# Side-chain edits in a minibinder against an ApaG domain

An arginine stands out among the strands of this site on an ApaG domain-containing protein from Verrucomicrobiota, a positive charge near a run of valines and acidic residues. A 67-residue minibinder is modelled against this surface.

Target sequence: MVSATGGKVRRCCCQCDLRGSFALISAFRLAGFILLSRCVSEKLVELPGLWVSLDRVEYNPNVQVTPDRPYGFVYYITIHNDSPRSVTIKGRKWVVTNETGEKIVVEGDGVVGEFPRLSPGTRFHYNSYHLVSSDSVAEGAYLGQDDEGQRVFTRIPPFKMEVPAE

Starting binder sequence: QATREDKDAVIAEAKKDPEKYLNYPNFVPVEYRGKPFKVAVMKHNGKYVISAMDEDGTLRQLYEKIQ

A model of the two together, with the target as the first chain:
């Protein structure tokens, strides 16, 4: 399921989620010491200059598959930070839609078990895979956080995964 | 949101003994707070990859170091 059920309450903390959160913070819980600087993380903002290239996608018959998703596709991605901000990648969300409109949603913290911190002008290369039941389109986003606590995201360009003819 | 937190709790329980669920690609059915989930663990690049799937098919994953 990939519907927008998560469009409600937004989190202020470093959760890796495309749905931003708005925390209600009472002034009297902050009485005596007011810290204003990090509450900008309550909104999730698309960061100009943080972008994704799909370097390669290929069918791989040797990927471990499941009975209901017997086709594995390896994708190769570079996350580019051409923005003036340092960004730590905190998570990812994928939506994979097959020919009948059925959707698979994949979420996780980090990328391949890592939380790369990208200073301005740097890049992170990685590969991973999707398992599908039939011809599908993958799309998604990476979630990140800059050094000031602002939650940011960048979209993954959609790409096709077409099962080879037998 | 609550569905994400549920999957994280299911993962946290599996994380206590990932070898119990180490049968990817075969998911093990589990129940949490009256809701059905499926769990599988695999080893990849020296880490466990712990996957929890809810009844809607949404998959949440955590990479966890092996000891």
């Amino acid at each position: 399921m990939v519907s927008a059920t998560g469009g409600k309450v937004r989190r202020c903390c470093c959760q890796c989620d495309l749905r931003g959160s708005f925390a209600l913070i009472s002034a009297f819980r902050l009485a005596g010491f007011i810290l204003l600087s990090r509450c900008v993380s309550e909104k999730l903002v698309e960061l100009p200059g943080l972008w994704v290239s799909l370097d390669r996608v290929e069918y791989n018959p040797n990927v471990q598959v499941t009975p209901d998703r017997p086709y594995g596709f390896v994708y190769y991605i570079t996350i580019h930070n051409d923005s003036p901000r340092s960004v730590t990648i905190k998570g990812r969300k994928w939506v994979v839609t097959n020919e009948t409109g059925e959707k698979i949603v994949v979420e996780g913290d980090g990328v391949v078990g890592e939380f790369p911190r990208l200073s301005p002008g740097t890049r992170f290369h990685y590969n991973s895979y999707h398992l599908v039941s039939s011809d599908s389109v993958a799309e998604g986003a990476y979630l990140g956080q800059d050094d000031e606590g602002q939650r940011v995201f960048t979209r993954i360009p959609p790409f096709k995964m077409e099962v080879p003819a037998e | 949101q609550a569905t994400r937190e549920d999957k994280d709790a299911v993962i946290a329980e599996a994380k206590k003994d990932p070898e119990k669920y180490l049968n990817y690609p075969n998911f093990v059915p589990v129940e949490y707070r009256g809701k059905p989930f499926k769990v599988a663990v695999m080893k990849h690049n020296g880490k466990y990859v712990i996957s929890a799937m809810d009844e809607d098919g949404t998959l949440r994953q955590l990479y966890e170091k092996i000891q």

All structures and outcomes here come from computation rather than measurement. Each variant is made from, and compared with, the best design so far, called the baseline.

## P25E

Binder P25 lies in a loop against target V65 and T66. The P25E variant is predicted to bind far more strongly, and it becomes the baseline. The glutamate only grazes target V65, T66 and P67, but the binder shifts: its N26 meets target P67, its M42 meets L131 and its H44 hydrogen-bonds to N127, while its Y24 leaves Q64 and T66. Removing the rigid proline may permit a better overall fit.

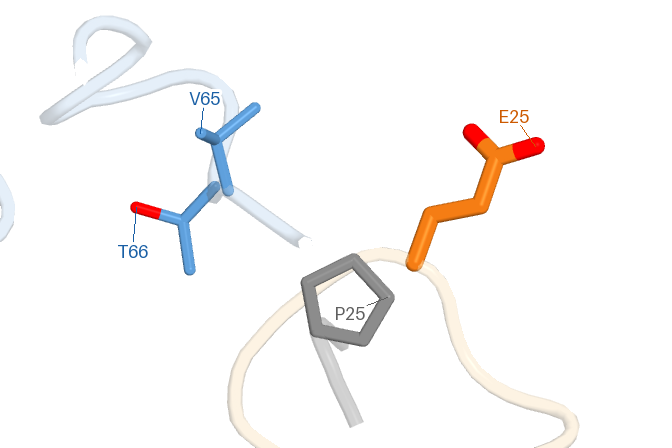
P25E beside target V65 and T66, with the old side chain gray, the new one orange and target residues blue. Throughout, dashed lines are the polar contacts of just the one model drawn; the discussion ignores those that don't recur across predictions.

## Y63A

Y63, on the binder's fourth strand, rests on target V112 and hydrogen-bonds to S128. Y63A is predicted to make the binder less potent and is dropped. Alanine still touches V112 but loses the bond, and it probably fills too little space.

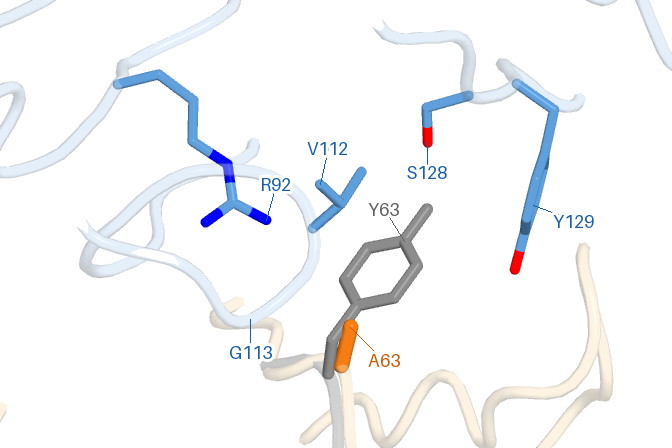
Y63A with target R92, V112, G113, S128 and Y129.

## R60D

On the same strand, binder R60 forms a salt bridge with target D109. With R60D, predicted affinity falls, so arginine stays. The bridge disappears and the aspartate lies near target E107, suggesting that repulsion replaces attraction.

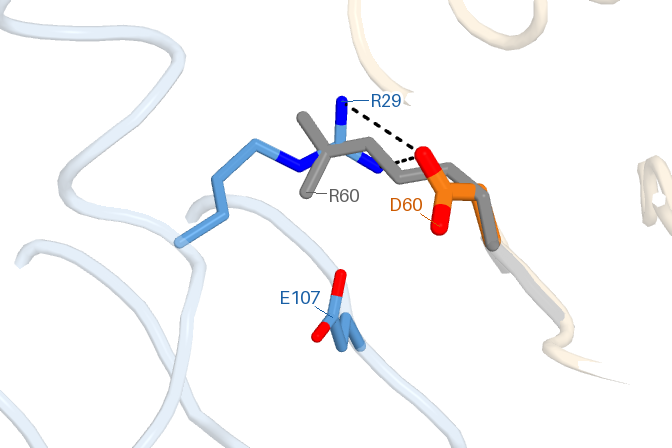
R60D near target R29 and E107, with the old binder laid onto the new pose.

## E5M and M42E

Binder E5, in the first helix, has no stable target contact, whereas M42, on the second strand, touches target Q64, Y129 and L131. The computed verdict on E5M with M42E is a severely impaired binder, and neither edit is kept. The pose shifts, M5 finds no steady partner and E42 retains only Y129. A charge against largely nonpolar surface is a plausible cause, although the edits are not separated.

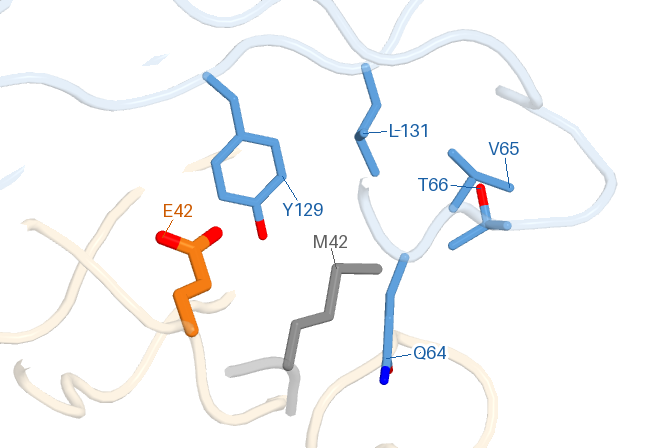
M42E with target Q64, V65, T66, Y129 and L131.

## Q61T

Binder Q61, on the fourth strand, touches target V106 and makes backbone hydrogen bonds to R92 and E107. The Q61T variant is expected to bind less strongly and is set aside. Threonine bonds to both R92 and E107 but loses V106, perhaps because its short, branched side chain lacks the reach.

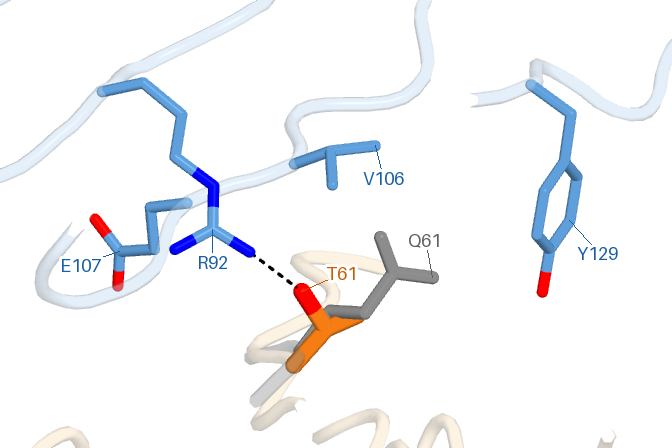
Q61T with target R92, V106, E107 and Y129.

## F27P

The binder's loop residue F27 lies against target T66. F27P is expected to make the binder more potent and joins the baseline. Proline keeps that contact, while binder M42 gains target V65, binder M53 gains I104, and binder G57 pairs its backbone with that of V105. A stiffer loop may help seat the rest of the interface.

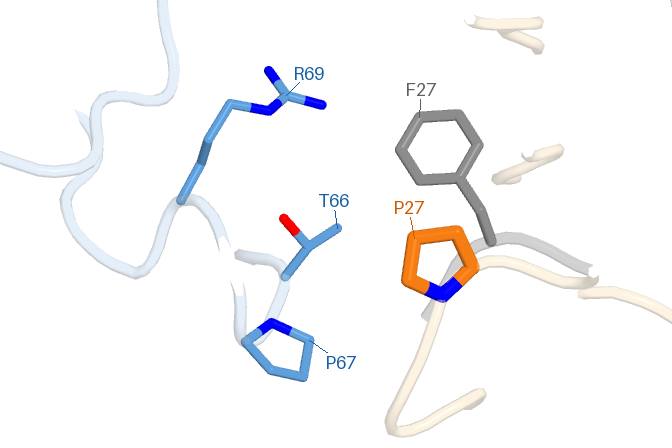
F27P beside target T66, P67 and R69.

## M42Y

Binder M42 now touches target Q64, V65 and L131. With M42Y, modelled affinity holds, and methionine is retained. Tyrosine covers Q64, T66, Y129 and L131, which suggests that another large, uncharged side chain can serve here.

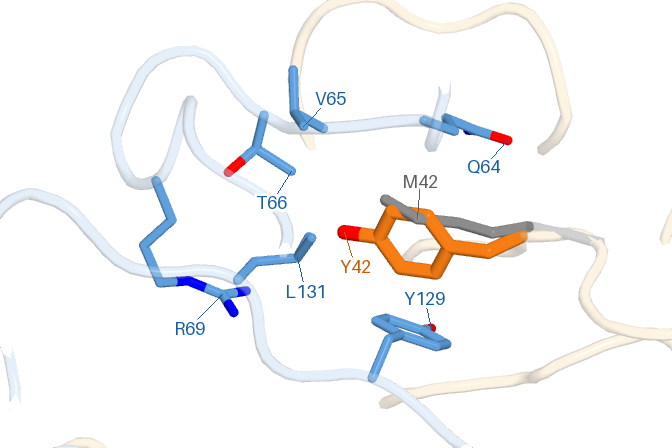
M42Y with target Q64, V65, T66, R69, Y129 and L131.

## K43E

Next along the binder, K43 hydrogen-bonds through its backbone to target Q64. The prediction for K43E is an equivalent binder, leaving the baseline unchanged. Glutamate makes the same bond, so the charge reversal is probably tolerated because the contact belongs to the main chain.

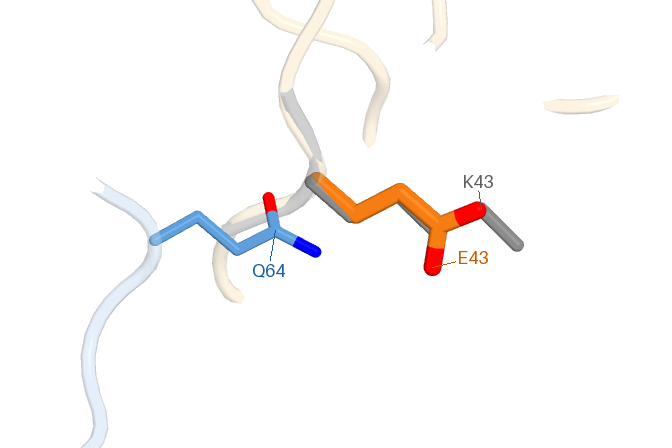
K43E beside target Q64.

## P27A and R60K

Binder P27 touches target T66, and binder R60 now bridges to both E107 and D109. The variant carrying P27A and R60K is predicted to bind less strongly and is discarded. Alanine has no lasting contact, and lysine only brushes the two acids. Positive charge alone may not replace arginine's broad guanidinium group, but either edit could account for the loss.

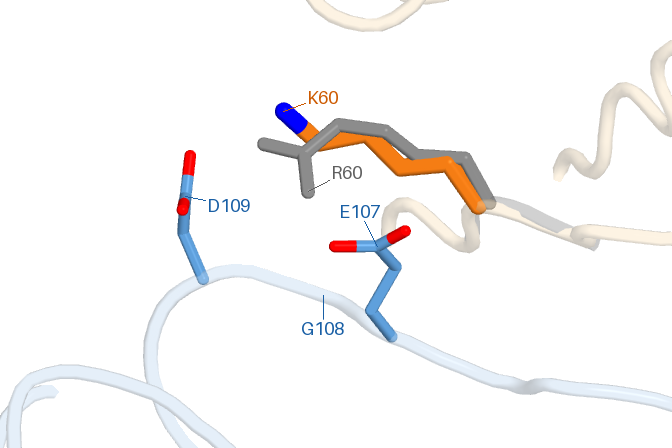
R60K with target E107, G108 and D109.

## Q1V

Q1, at the binder's amino terminus, makes no persistent contact with the target. Q1V is predicted to leave the binder equally potent and is not carried forward. Valine finds no partner either, as expected of a position outside the interface.

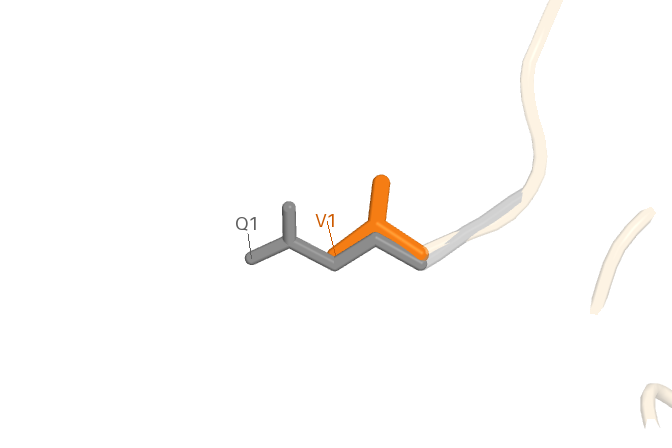
Q1V, with no target residue close enough to draw.

## Y63T

Binder Y63 now lies across target V112 and G113 and bonds to S128. With Y63T, predicted affinity falls sharply, so tyrosine stays. Threonine keeps only V112, and binder P27, M42 and M53 also lose contacts. The ring may steady the wider interface by lying against the backbone that glycine leaves exposed.

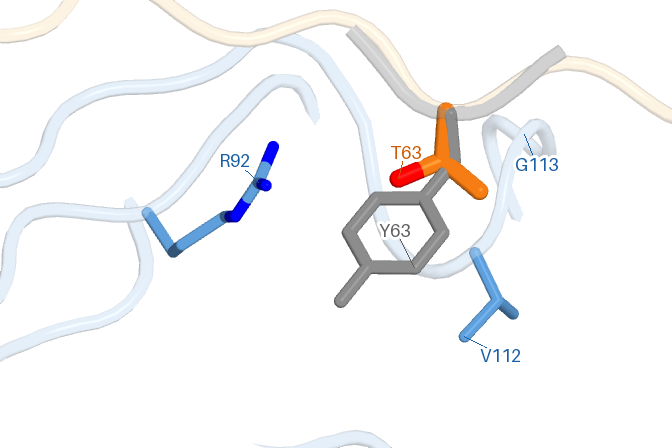
Y63T near target R92, V112 and G113, with the old binder laid onto the new pose.

## R4H and R60H

Binder R4, in the first helix, forms a salt bridge with target D109, while binder R60 pairs with E107 and D109. Together, R4H and R60H give a binder computed to be impaired, and both arginines remain. H4 grazes E107 and H60 rests on it, without salt bridges. Histidine is shorter and mostly neutral, which probably suits these acids poorly, though each edit's share is unknown.

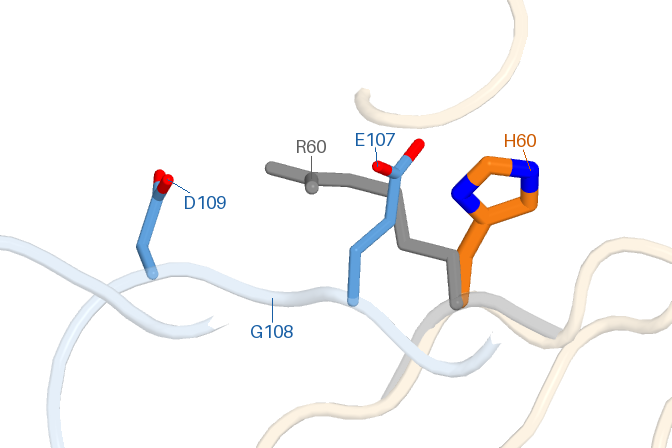
R60H with target E107, G108 and D109.

## K47Y and S51D

On the binder's third strand, K47 bonds to the backbone of target V112 and forms a salt bridge with E114, while S51 has no steady partner. The variant with K47Y and S51D is predicted to bind more strongly, and both edits enter the baseline. Y47 lies on target G113, and D51 makes no stable contact. Binder Y24 gains V65, T66 and a hydrogen bond to target Y129, as binder P27 and M42 give up some packing. The new aromatic contacts may outweigh the losses, but neither edit can be credited alone.

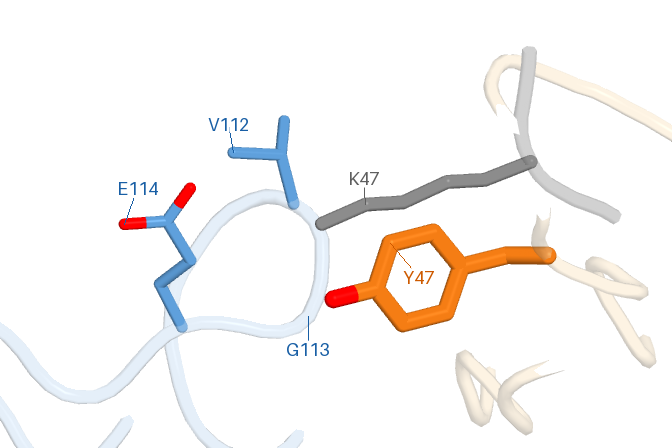
K47Y with target V112, G113 and E114.

## Q61E

Binder Q61 now hydrogen-bonds to target R92 and Y129 and pairs with the E107 backbone. Q61E is expected to make the binder less potent and is rejected. Glutamate gains a salt bridge with R92 and touches V106, yet both it and binder Y24 are left without bonds to Y129. Glutamine's amide, which donates as well as accepts hydrogen bonds, may support a network that a carboxylate cannot.

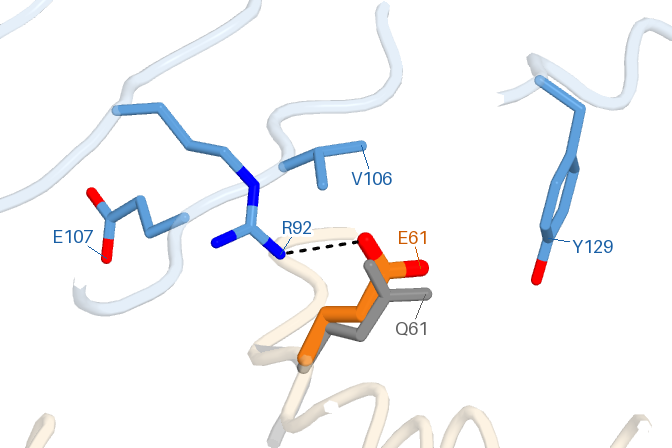
Q61E with target R92, V106, E107 and Y129.

## Y63F

In this baseline, binder Y63 touches target V112 and G113 without bonding to S128. When Y63F is introduced, computed affinity holds, and the baseline stands. Phenylalanine keeps both contacts. Read alongside the alanine and threonine variants, this suggests that the ring matters more than its hydroxyl.

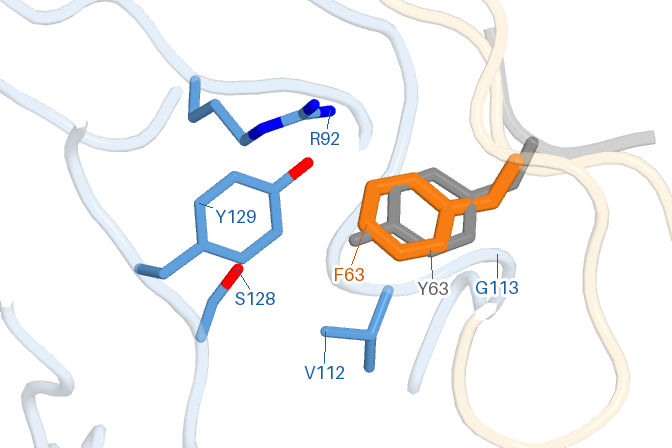
Y63F with target R92, V112, G113, S128 and Y129.

## L59Y

Binder L59, on the fourth strand, pairs with the backbone of target V105 and E107 and sets its side chain on V106. The predicted verdict on L59Y is a greatly impaired binder, so leucine is kept. Tyrosine preserves these contacts and adds target R69 and I104, but the pose moves: binder R4 loses D109, and binder Y24 loses Q64 and V65. The larger ring seems to fit only by displacing the binder.

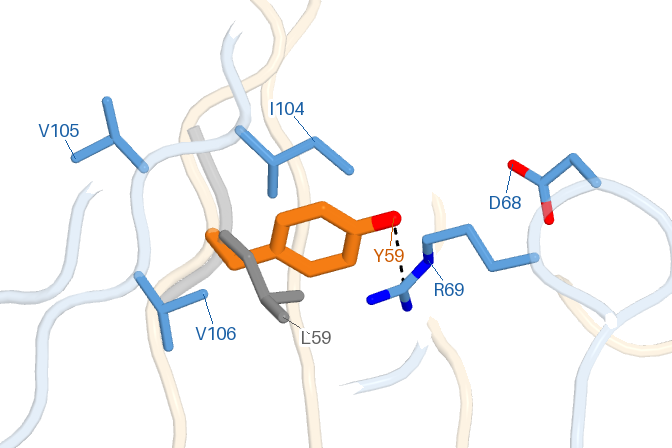
L59Y with target D68, R69, I104, V105 and V106.

## T58K and Q61W

On that strand, binder T58 touches target V105, and binder Q61 bonds to R92, Y129 and E107. The variant combining T58K and Q61W is expected to bind far less strongly and is dropped. Lysine scarcely meets V105. Tryptophan makes backbone bonds to R92 and E107 and presses on V106 and Y129, while binder Y24 loses Y129 and binder Y47 loses G113. Crowding by the indole is plausible, although the lysine may contribute.

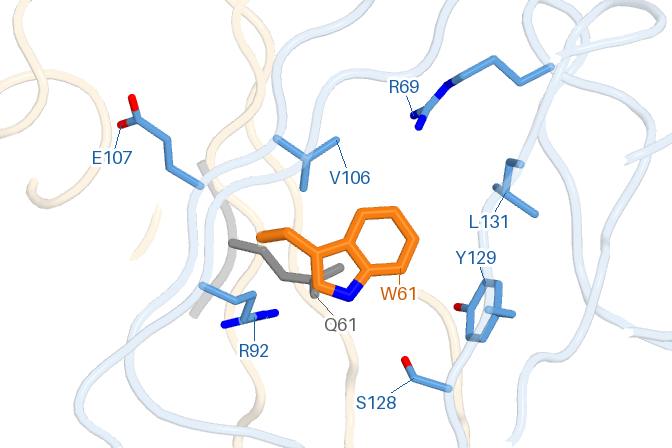
Q61W with target R69, R92, V106, E107, S128, Y129 and L131.

## V49F

Binder V49, on the third strand, only skims target Y129. V49F is predicted to render the binder less potent, and valine stays. Phenylalanine makes fuller contact with Y129, but binder Y47 comes away from target G113, so the added bulk may cost a more useful contact than it creates.

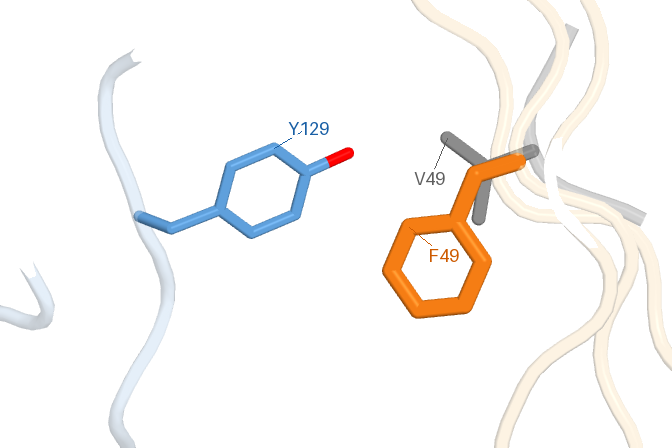
V49F beside target Y129.

## The final design

The best design in the series carries P25E, F27P, K47Y and S51D. It is predicted to bind far better than the start, and its interface is modelled with confidence.

Final binder sequence: QATREDKDAVIAEAKKDPEKYLNYENPVPVEYRGKPFKVAVMKHNGYYVIDAMDEDGTLRQLYEKIQ

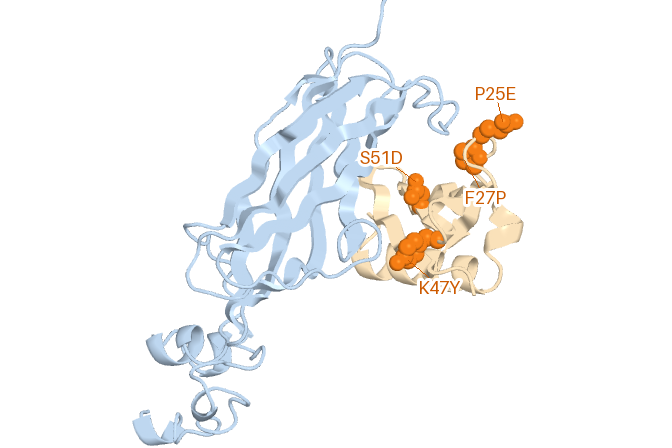
The final complex, with the target pale blue, the binder pale orange and side chains that differ from the start as orange spheres.

## What the predictions favor

The predictions favor a binder whose fourth strand pairs with the backbone of target V105 and E107 through G57, L59 and Q61. Along that strand they prefer leucine at 59 against target V106, arginine at 60 for D109, glutamine at 61 for R92 and Y129, and tyrosine or phenylalanine at 63 over V112 and G113. Binder R4 adds a salt bridge to D109 and binder T58 rests on V105, though neither is edited alone.

Around this core, the models favor glutamate over proline at binder position 25 and proline over phenylalanine at 27, apparently for their effect on overall fit, and they accept methionine or tyrosine at 42. The best design also places binder Y47 on target G113, and binder Y24 across target Q64 to T66, Y129 and L131.

The changes to avoid in the binder are an acid at 60, a small side chain at 63, threonine or glutamate at 61, and aromatic bulk at 49 or 59. Paired edits also cast doubt on glutamate at 42, lysine or histidine at 60, and tryptophan at 61. Against this target, a new local contact often comes with weaker predicted binding when it disturbs contacts elsewhere.